# Fitting a nanobody to a Caenorhabditis Groundhog protein

How can a binder cover exposed hydrocarbon without stranding the polar groups around it? This site on Groundhog, a Hedgehog-like family protein from Caenorhabditis, posed that problem: phenylalanine, isoleucine and proline side chains lay among lysines, acidic residues and loops with backbone available for hydrogen bonding.

Target sequence: MSRFLLLTVLVASVLAAYDDLPKPADPYQPPGTEPKTESTCPDPYKKIITQLRAELGKDVSSIKFTNQLGSRVQKAFGSAHEITMGPSEATLKTNFNGTICRHASTDGFHYIVYPTPGQYNINNAAVEEYFEKFAEFAALGKSANIADLPKDPRNV

Starting nanobody: QVQLQESGGGLVQPGGSLRLSCAASGRIPSIAAGSWFRQAPGKEREFVATAFWADDNPFYADSVQGRFTVSRDNAKNTVYLQMNSLKPEDTAVYYCAILIITSGGRVLEYWGQGTQVTVSS

Here is the predicted structure of the unmutated complex.
């Protein structure tokens, strides 16, 4: 065999062996019943989004909708989630080591939803109230007294 | 290994009732939700109902609202579907799906093999 053919076989063998290397620790995956997919947004997330849009309609602000969605997914799944909502698919750079739902909803918005790292809960009603008060404070512009700046309830 | 076993399907007359069960066994991390889907011949799989482990407010498809009740038993890792007032249109293979959210934030979805429900006189 020529040196070229030997080198080609050697490179292919090394690449095959590289593909067989253990990956970083994944959760245990039992034999026989494999998870269907991690690459698609699970249906319960899509259902929550669709239901909330039906309840709130199209005229609700993006801030209100995303806060309410955060409350609903937290209630449904028992922990806080990170949420991005926009008119088009967003580029997301995150170091989250888990599942990220990406969903183009029939309501015309694109969502990114994933569990907040650490799996804790947020008082989303207090956060919504904070955003409303902050909007009122910001509307005062140069007339605003900085001592009256609303406090974010997530800063405990 | 998580394994799902559906049971409770069968043949029933219109207006009858059936109760489906979906039991999860094996090494089971915390279950977040249990869902039922169905697929009739020549149709795409469709959503039926979802029960949540952390919340008592289930979701239903419009076509089954008021007739079906989804529930779960946390101690038995089991999801139920009580189907009342069955119609021939409810004839399908019913699939259970279990959603698990691990402490590391992975969202894992397991599916059962399905159980046949036939509503015919």
């Amino acid at each position: 065999m020529s040196r070229f053919l030997l080198l080609t076989v050697l490179v292919a063998s090394v690449l095959a062996a590289y593909d067989d290397l253990p990956k970083p620790a994944d959760p245990y995956q039992p034999p026989g019943t494999e998870p269907k997919t991690e690459s698609t947004c699970p249906d319960p997330y899509k259902k929550i989004i669709t239901q909330l849009r039906a309840e709130l309609g199209k005229d609700v602000s993006s801030i209100k909708f995303t806060n309410q969605l955060g409350s609903r997914v937290q209630k449904a799944f028992g922990s806080a989630h990170e949420i991005t909502m926009g008119p088009s698919e967003a580029t997301l750079k995150t170091n989250f080591n888990g599942t990220i739902c990406r969903h183009a909803s029939t309501d015309g918005f694109h969502y990114i939803v994933y569990p907040t790292p650490g799996q804790y809960n947020i008082n989303n009603a207090a956060v919504e109230e904070y955003f409303e008060k902050f909007a009122e404070f910001a509307a005062l512009g140069k007339s605003a007294n900085i001592a009256d700046l609303p406090k974010d309830p997530r800063n405990v | 290994q998580v394994q799902l076993q559906e049971s409770g399907g069968g043949l029933v007359q219109p207006g009858g009732s059936l109760r489906l069960s979906c039991a999860a066994s094996g090494r089971i991390p915390s279950i977040a939700a249990g869902s039922w889907f169905r697929q009739a011949p020549g149709k795409e799989r469709e959503f039926v109902a979802t029960a949540f482990w952390a919340d008592d407010n289930p979701f239903y498809a419009d076509s089954v609202q008021g007739r079906f009740t989804v529930s779960r038993d946390n101690a038995k890792n089991t999801v139920y579907l009580q189907m009342n007032s069955l119609k021939p249109e409810d004839t399908a293979v019913y699939y259970c799906a279990i959603l698990i959210i691990t402490s590391g934030g992975r969202v894992l979805e397991y599916w059962g093999q399905g159980t046949q429900v036939t509503v015919s006189s």

Residues are numbered sequentially along each chain, not by an antibody scheme. Every structure and effect reported here was computed, not measured. Each candidate was made from the current lead, initially the starting nanobody, and compared with it. All substitutions were in the nanobody, mostly in its binding loops, CDR1 to CDR3.

## Candidate 1: Phe59Tyr, Ile101Phe and Tyr110Ile

Phe59 in CDR2 lay against target Lys47, Ile48 and Gln51. In CDR3, Ile101 touched target Phe77, while Tyr110 had no steady partner. Predicted affinity was essentially unchanged, and the lead stayed. Tyr59 kept the same neighbors, Ile110 remained free, and the larger Phe101 additionally reached target His81 and Pro115, with no net benefit.

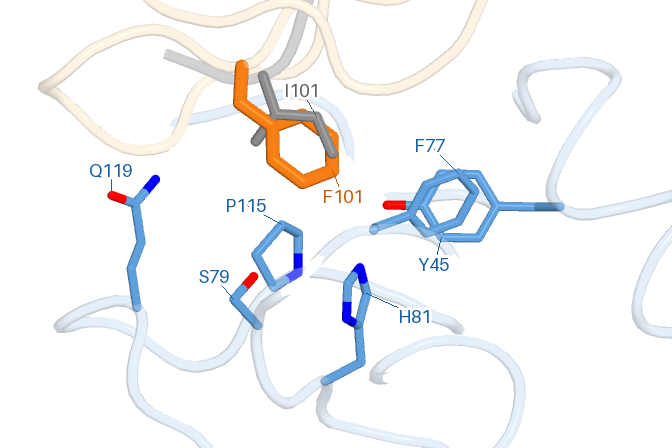
Ile101Phe near target Phe77, His81 and Pro115, with the old side chain gray, the new one orange and target residues blue. The close-ups each come from a single predicted structure, whose polar contacts are dashed; the description keeps to bonds found in a majority of the models.

## Candidate 2: Phe52Trp and Leu108Ile

Phe52 in CDR2 sat among target Pro44, Ile48, Ala76 and Phe77, whereas Leu108 in CDR3 made no lasting contact. The candidate ranked far worse and was dropped. It could not be placed reliably on the target. Tryptophan may have been too bulky for that hydrophobic patch, although Ile108 could have contributed.

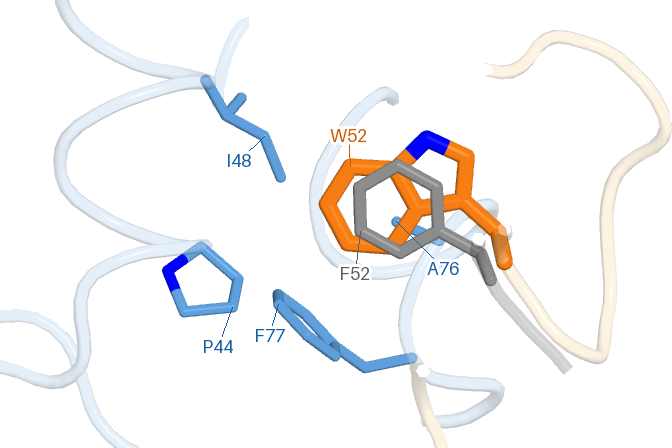
Phe52Trp with target Pro44, Ile48, Ala76 and Phe77.

## Candidate 3: Ala33Gly, Ser103Arg and Leu108Phe

Ala33 in CDR1 grazed target Pro44 and Phe77, Ser103 in CDR3 brushed target Gln119, and Leu108 had no regular partner. Predicted affinity decreased, so the lead was kept. The binding geometry became uncertain, leaving no contacts to explain the loss. Glycine might have loosened CDR1, or arginine crowded CDR3.

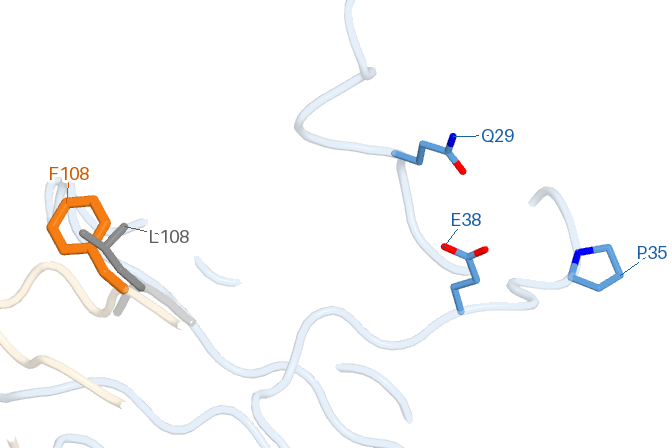
Leu108Phe near target Gln29, Pro35 and Glu38.

## Candidate 4: Leu99Glu and Gly105Val

In CDR3, Leu99 rested on target Pro42 and Phe77, and Gly105 formed a backbone-to-backbone hydrogen bond with target Thr99. This candidate was expected to be a much weaker binder and was discarded. No dependable complex emerged. Burying a carboxylate against hydrocarbon is costly, and valine restricts backbone shapes that glycine allows, so either could have been responsible.

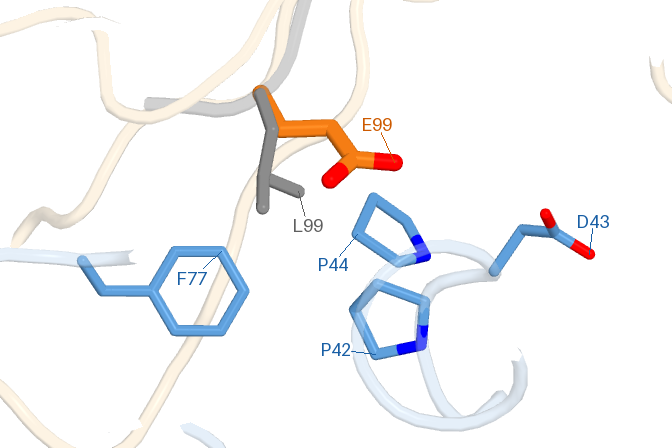
Leu99Glu, laid onto the earlier design's pose, with target Pro42, Asp43, Pro44 and Phe77.

## Candidate 5: Ile101Leu and Ser103Ala

Ile101 contacted target Phe77, and Ser103 only skimmed target Gln119. The ranking was about level, leaving the lead in place. Leu101 added target Pro115 and the Ala103 backbone hydrogen-bonded to target Gln119, but nanobody Phe52 lost target Phe77. Gains and losses may have cancelled.

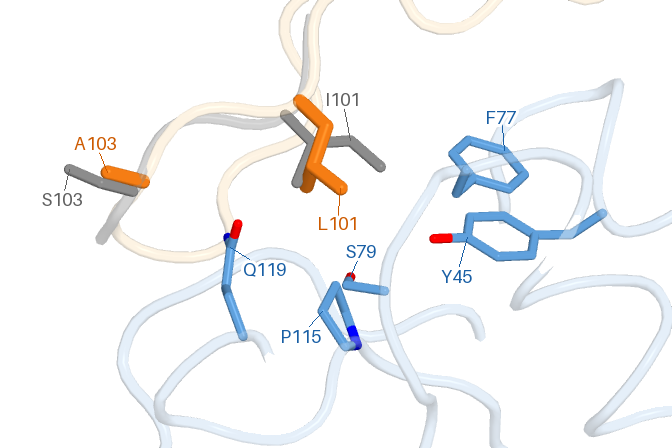
Ile101Leu and Ser103Ala near target Phe77, Pro115 and Gln119.

## Candidate 6: Leu108Tyr and Glu109Asp

Leu108 lacked a steady contact, and its CDR3 neighbor Glu109 lightly touched target Lys36, Pro42 and Asp43. Predicted affinity increased, and this candidate became the current lead. Tyr108 found no consistent partner either, and Asp109 merely grazed target Pro42, so the contacts did not explain the gain.

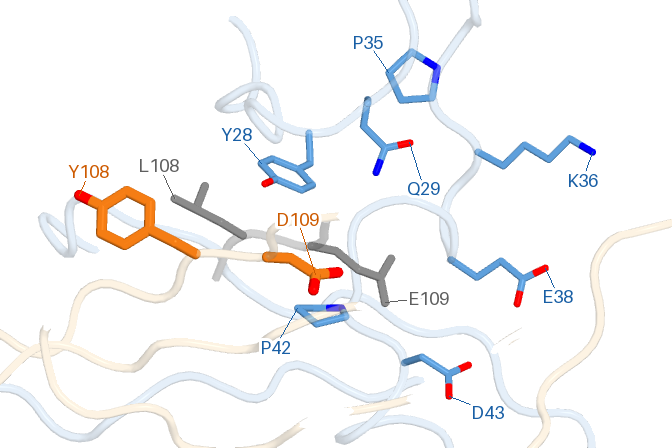
Leu108Tyr and Glu109Asp near target Gln29, Pro35, Lys36, Pro42 and Asp43.

## Candidate 7: Ala32Leu, Val107Ile and Asp109Glu

Ala32 in CDR1 touched target Phe77. Val107 in CDR3 lay against target Pro42 and Thr99, hydrogen-bonding to the latter through its backbone, and Asp109 brushed target Pro42. The candidate ranked better and took over as lead, restoring the original Glu109.

Leu32 stayed on target Phe77, Ile107 exchanged target Pro42 for Tyr45 while keeping its hold on Thr99, and Glu109 grazed target Asp43. Nanobody Leu99 and Ile101 left target Phe77, with Ile101 reaching target Pro115. The Ser103 backbone and Arg106 gained hydrogen bonds to target Gln119 and Asn97, respectively. The larger hydrophobic side chains may have filled space and reseated CDR3, though neither was tested alone.

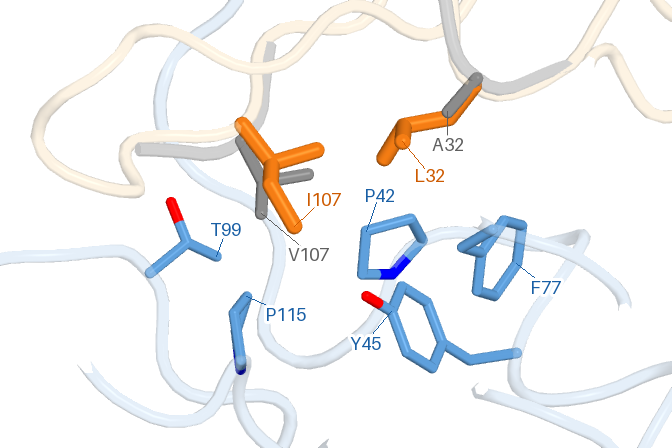
Ala32Leu and Val107Ile, with the old binder laid onto the new pose, near target Pro42, Tyr45, Phe77 and Thr99.

## Candidate 8: Ser35Val, Phe59Leu and Leu99Tyr

Ser35 in CDR1 skimmed target Pro44, Phe59 covered target Lys47, Ile48 and Gln51, and Leu99 now met target Pro42 and Pro44. Predicted affinity held roughly steady, and the lead stood. Val35 settled against target Pro44, Tyr99 kept both prolines, and Ile107 regained target Pro42. Leu59 lost target Ile48, perhaps offsetting the added packing.

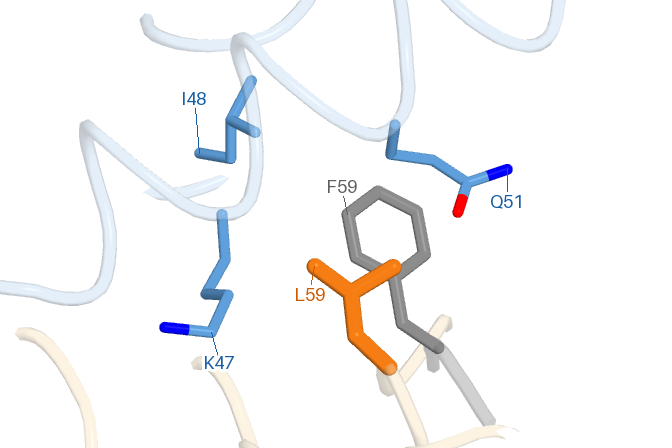
Phe59Leu with target Lys47, Ile48 and Gln51.

## Candidate 9: Leu32Ile, Phe59Val and Gly105Pro

Leu32 leaned on target Phe77, Phe59 spanned target Lys47, Ile48 and Gln51, and Gly105 bonded to the backbone of target Thr99. Predicted affinity fell sharply, and the candidate was set aside. Its placement was unreliable. Proline lacks an amide hydrogen and constrains the backbone, so it may have disrupted the Thr99 pairing, while Val59 probably covered less surface.

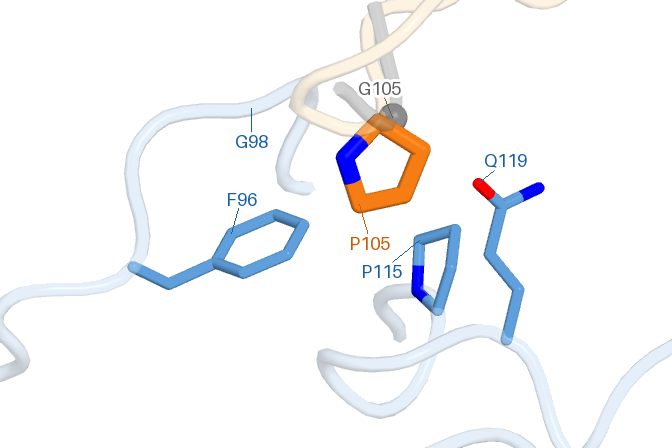
Gly105Pro near target Phe96, Gly98, Pro115 and Gln119.

## Candidate 10: Ser30Arg and Ala33Ser

In CDR1, Ser30 had no stable contact, while Ala33 now rested on target Pro44. Expected to be a stronger binder, this candidate became the current lead. Arg30 hydrogen-bonded to the backbone of target Phe77 and to target Ser79 and Gln119. Ser33 only brushed target Pro44 and Phe77, and Ile101 gained contact with target Gln119. Arginine's reach and multiple hydrogen-bond donors plausibly drove the gain, although its effect was not isolated.

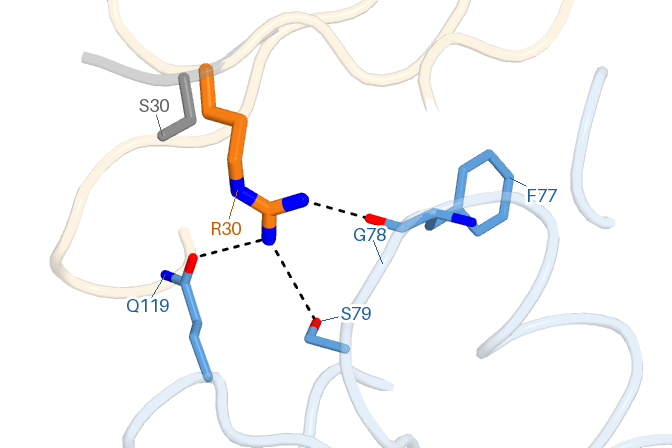
Ser30Arg with target Phe77, Gly78, Ser79 and Gln119.

## Candidate 11: Ile100Leu, Gly104Ser and Tyr108Phe

Within CDR3, Ile100 had no steady partner, Gly104 grazed target Phe96, Asn97, Gly98 and Gln119, and Tyr108 had come to lie on target Pro27. The candidate ranked about equally and did not replace the lead. The nanobody shifted and Phe108 lost the proline, while Leu100 stayed free and Ser104 kept the same light contacts. These positions seemed to tolerate conservative changes.

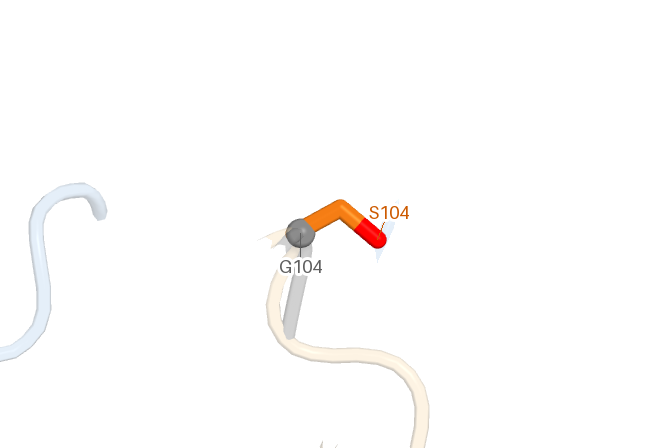
Gly104Ser, with the old binder laid onto the new pose and no target residue close enough to draw.

## Candidate 12: Arg30Tyr and Tyr108Ile

Arg30 hydrogen-bonded to target Phe77, Ser79 and Gln119, and Tyr108 touched target Pro27. A large decrease in predicted affinity left the lead unchanged. No trustworthy arrangement was found. Tyrosine probably could not reproduce arginine's bonding, but earlier leads had managed with Ser30, so ring bulk or Ile108 may also have mattered.

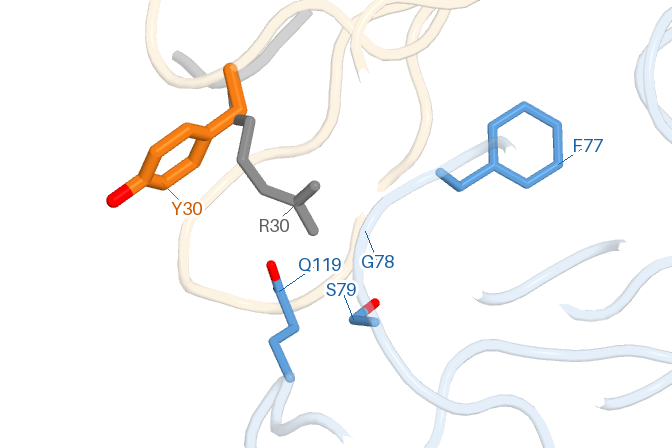
Arg30Tyr, laid onto the earlier design's pose, with target Phe77, Gly78, Ser79 and Gln119.

## Candidate 13: Phe52Asn and Ile100Phe

Phe52 nestled against target Ile48, Ala76 and Phe77, while Ile100 made no consistent contact. The candidate ranked much worse and was not kept. Its position on the target was unresolved. Small, polar asparagine would cover this patch poorly, though Phe100 might also have disturbed CDR3.

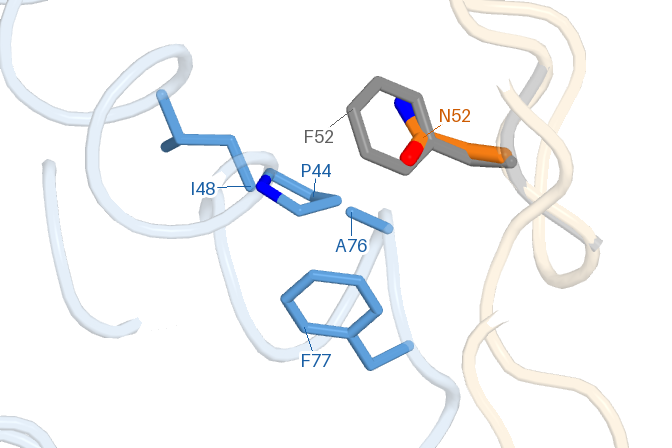
Phe52Asn, laid onto the earlier design's pose, with target Pro44, Ile48, Ala76 and Phe77.

## Candidate 14: Leu32Ile and Tyr108Val

Leu32 contacted target Phe77, and Tyr108 contacted target Pro27. Predicted affinity scarcely moved, so the lead remained. In a shifted complex, Ile32 retained target Phe77 and Val108 brushed target Lys36. Ile107 gained target Pro42 and Phe77, perhaps compensating as Arg30 lost target Ser79 and Phe52 lost target Ile48 and Phe77. The tolerance of Ile32 here suggested that the other substitutions had caused candidate 9's decline.

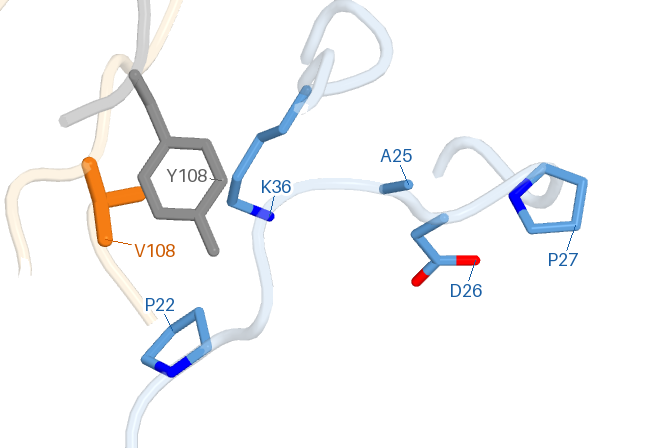
Tyr108Val near target Asp26, Pro27 and Lys36.

## Candidate 15: Phe52Gln and Phe59Ala

Phe52 covered target Ile48, Ala76 and Phe77, and Phe59 covered target Lys47, Ile48 and Gln51. The candidate was expected to bind far more weakly and was rejected. It yielded no convincing complex. Removing both rings probably stripped much of CDR2's hydrophobic contact.

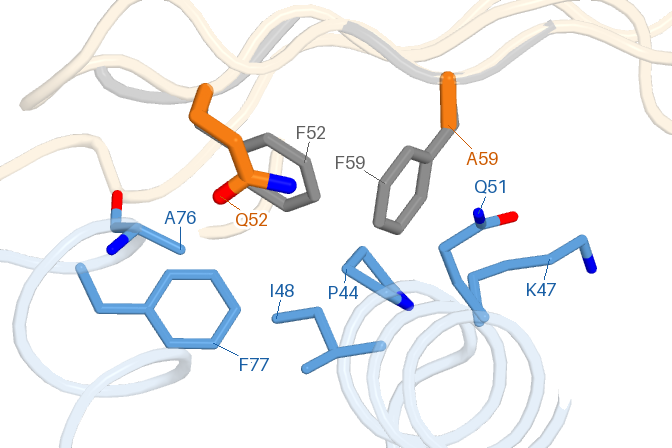
Phe52Gln and Phe59Ala, laid onto the earlier design's pose, with target Lys47, Ile48, Gln51, Ala76 and Phe77.

## Candidate 16: Ser35Leu and Phe59Val

Ser35 lightly touched target Pro44, and Phe59 lay across target Lys47, Ile48 and Gln51. This candidate ranked worse, and the lead was retained. The nanobody shifted: Leu35 and Thr50 met target Pro44 and Ile107 met target Pro42, but Val59 held only target Lys47 and Arg30 lost target Ser79. Valine was probably too short to span the helical surface, although Leu35 could have forced the shift.

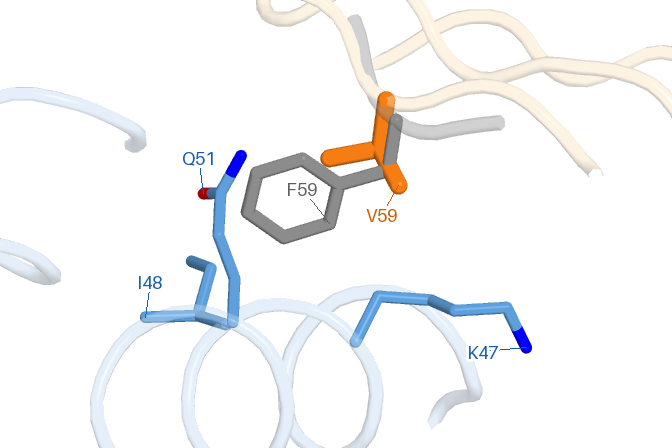
Phe59Val with target Lys47, Ile48 and Gln51.

## The final design

Candidate 10 was the best overall, carrying Ser30Arg, Ala32Leu, Ala33Ser, Val107Ile and Leu108Tyr. It ranked far better than the starting nanobody, and its predicted interface was moderately confident.

Final nanobody: QVQLQESGGGLVQPGGSLRLSCAASGRIPRILSGSWFRQAPGKEREFVATAFWADDNPFYADSVQGRFTVSRDNAKNTVYLQMNSLKPEDTAVYYCAILIITSGGRIYEYWGQGTQVTVSS

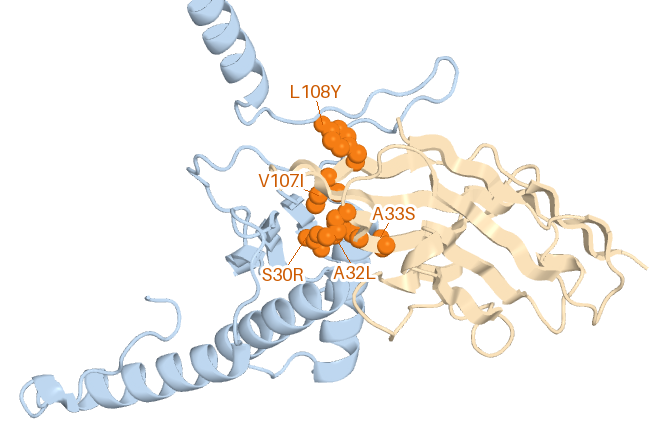
The final complex, with the target pale blue, the nanobody pale orange and side chains differing from the start as orange spheres.

## What this target wants from a binder

The predictions favored a hydrophobic center: phenylalanine at nanobody position 52 against target Ile48, Ala76 and Phe77, with leucine or isoleucine at 32 also covering Phe77. They favored a large side chain at 59 across target Lys47, Ile48 and Gln51, leucine or tyrosine at 99 over target Pro42 and Pro44, and isoleucine at 107 against target Tyr45, Thr99 and Pro115. Framework Phe37 and Phe47, never varied, met target Asp43 and Lys47.

Around that center, the models favored arginine at 30 for hydrogen bonding and glycine at 105 for backbone pairing with target Thr99. Salt bridges from Asp55 to target Lys75 and Arg106 to target Glu38 were present at start and finish, but went untested. Position 108 did not appear to require a ring, although both candidates with isoleucine there ranked far worse.

The predictions disfavored tryptophan or polar amides at 52, valine or alanine at 59, glutamate at 99, valine or proline at 105, and tyrosine at 30. Because substitutions always came in groups, each of these preferences remains an inference.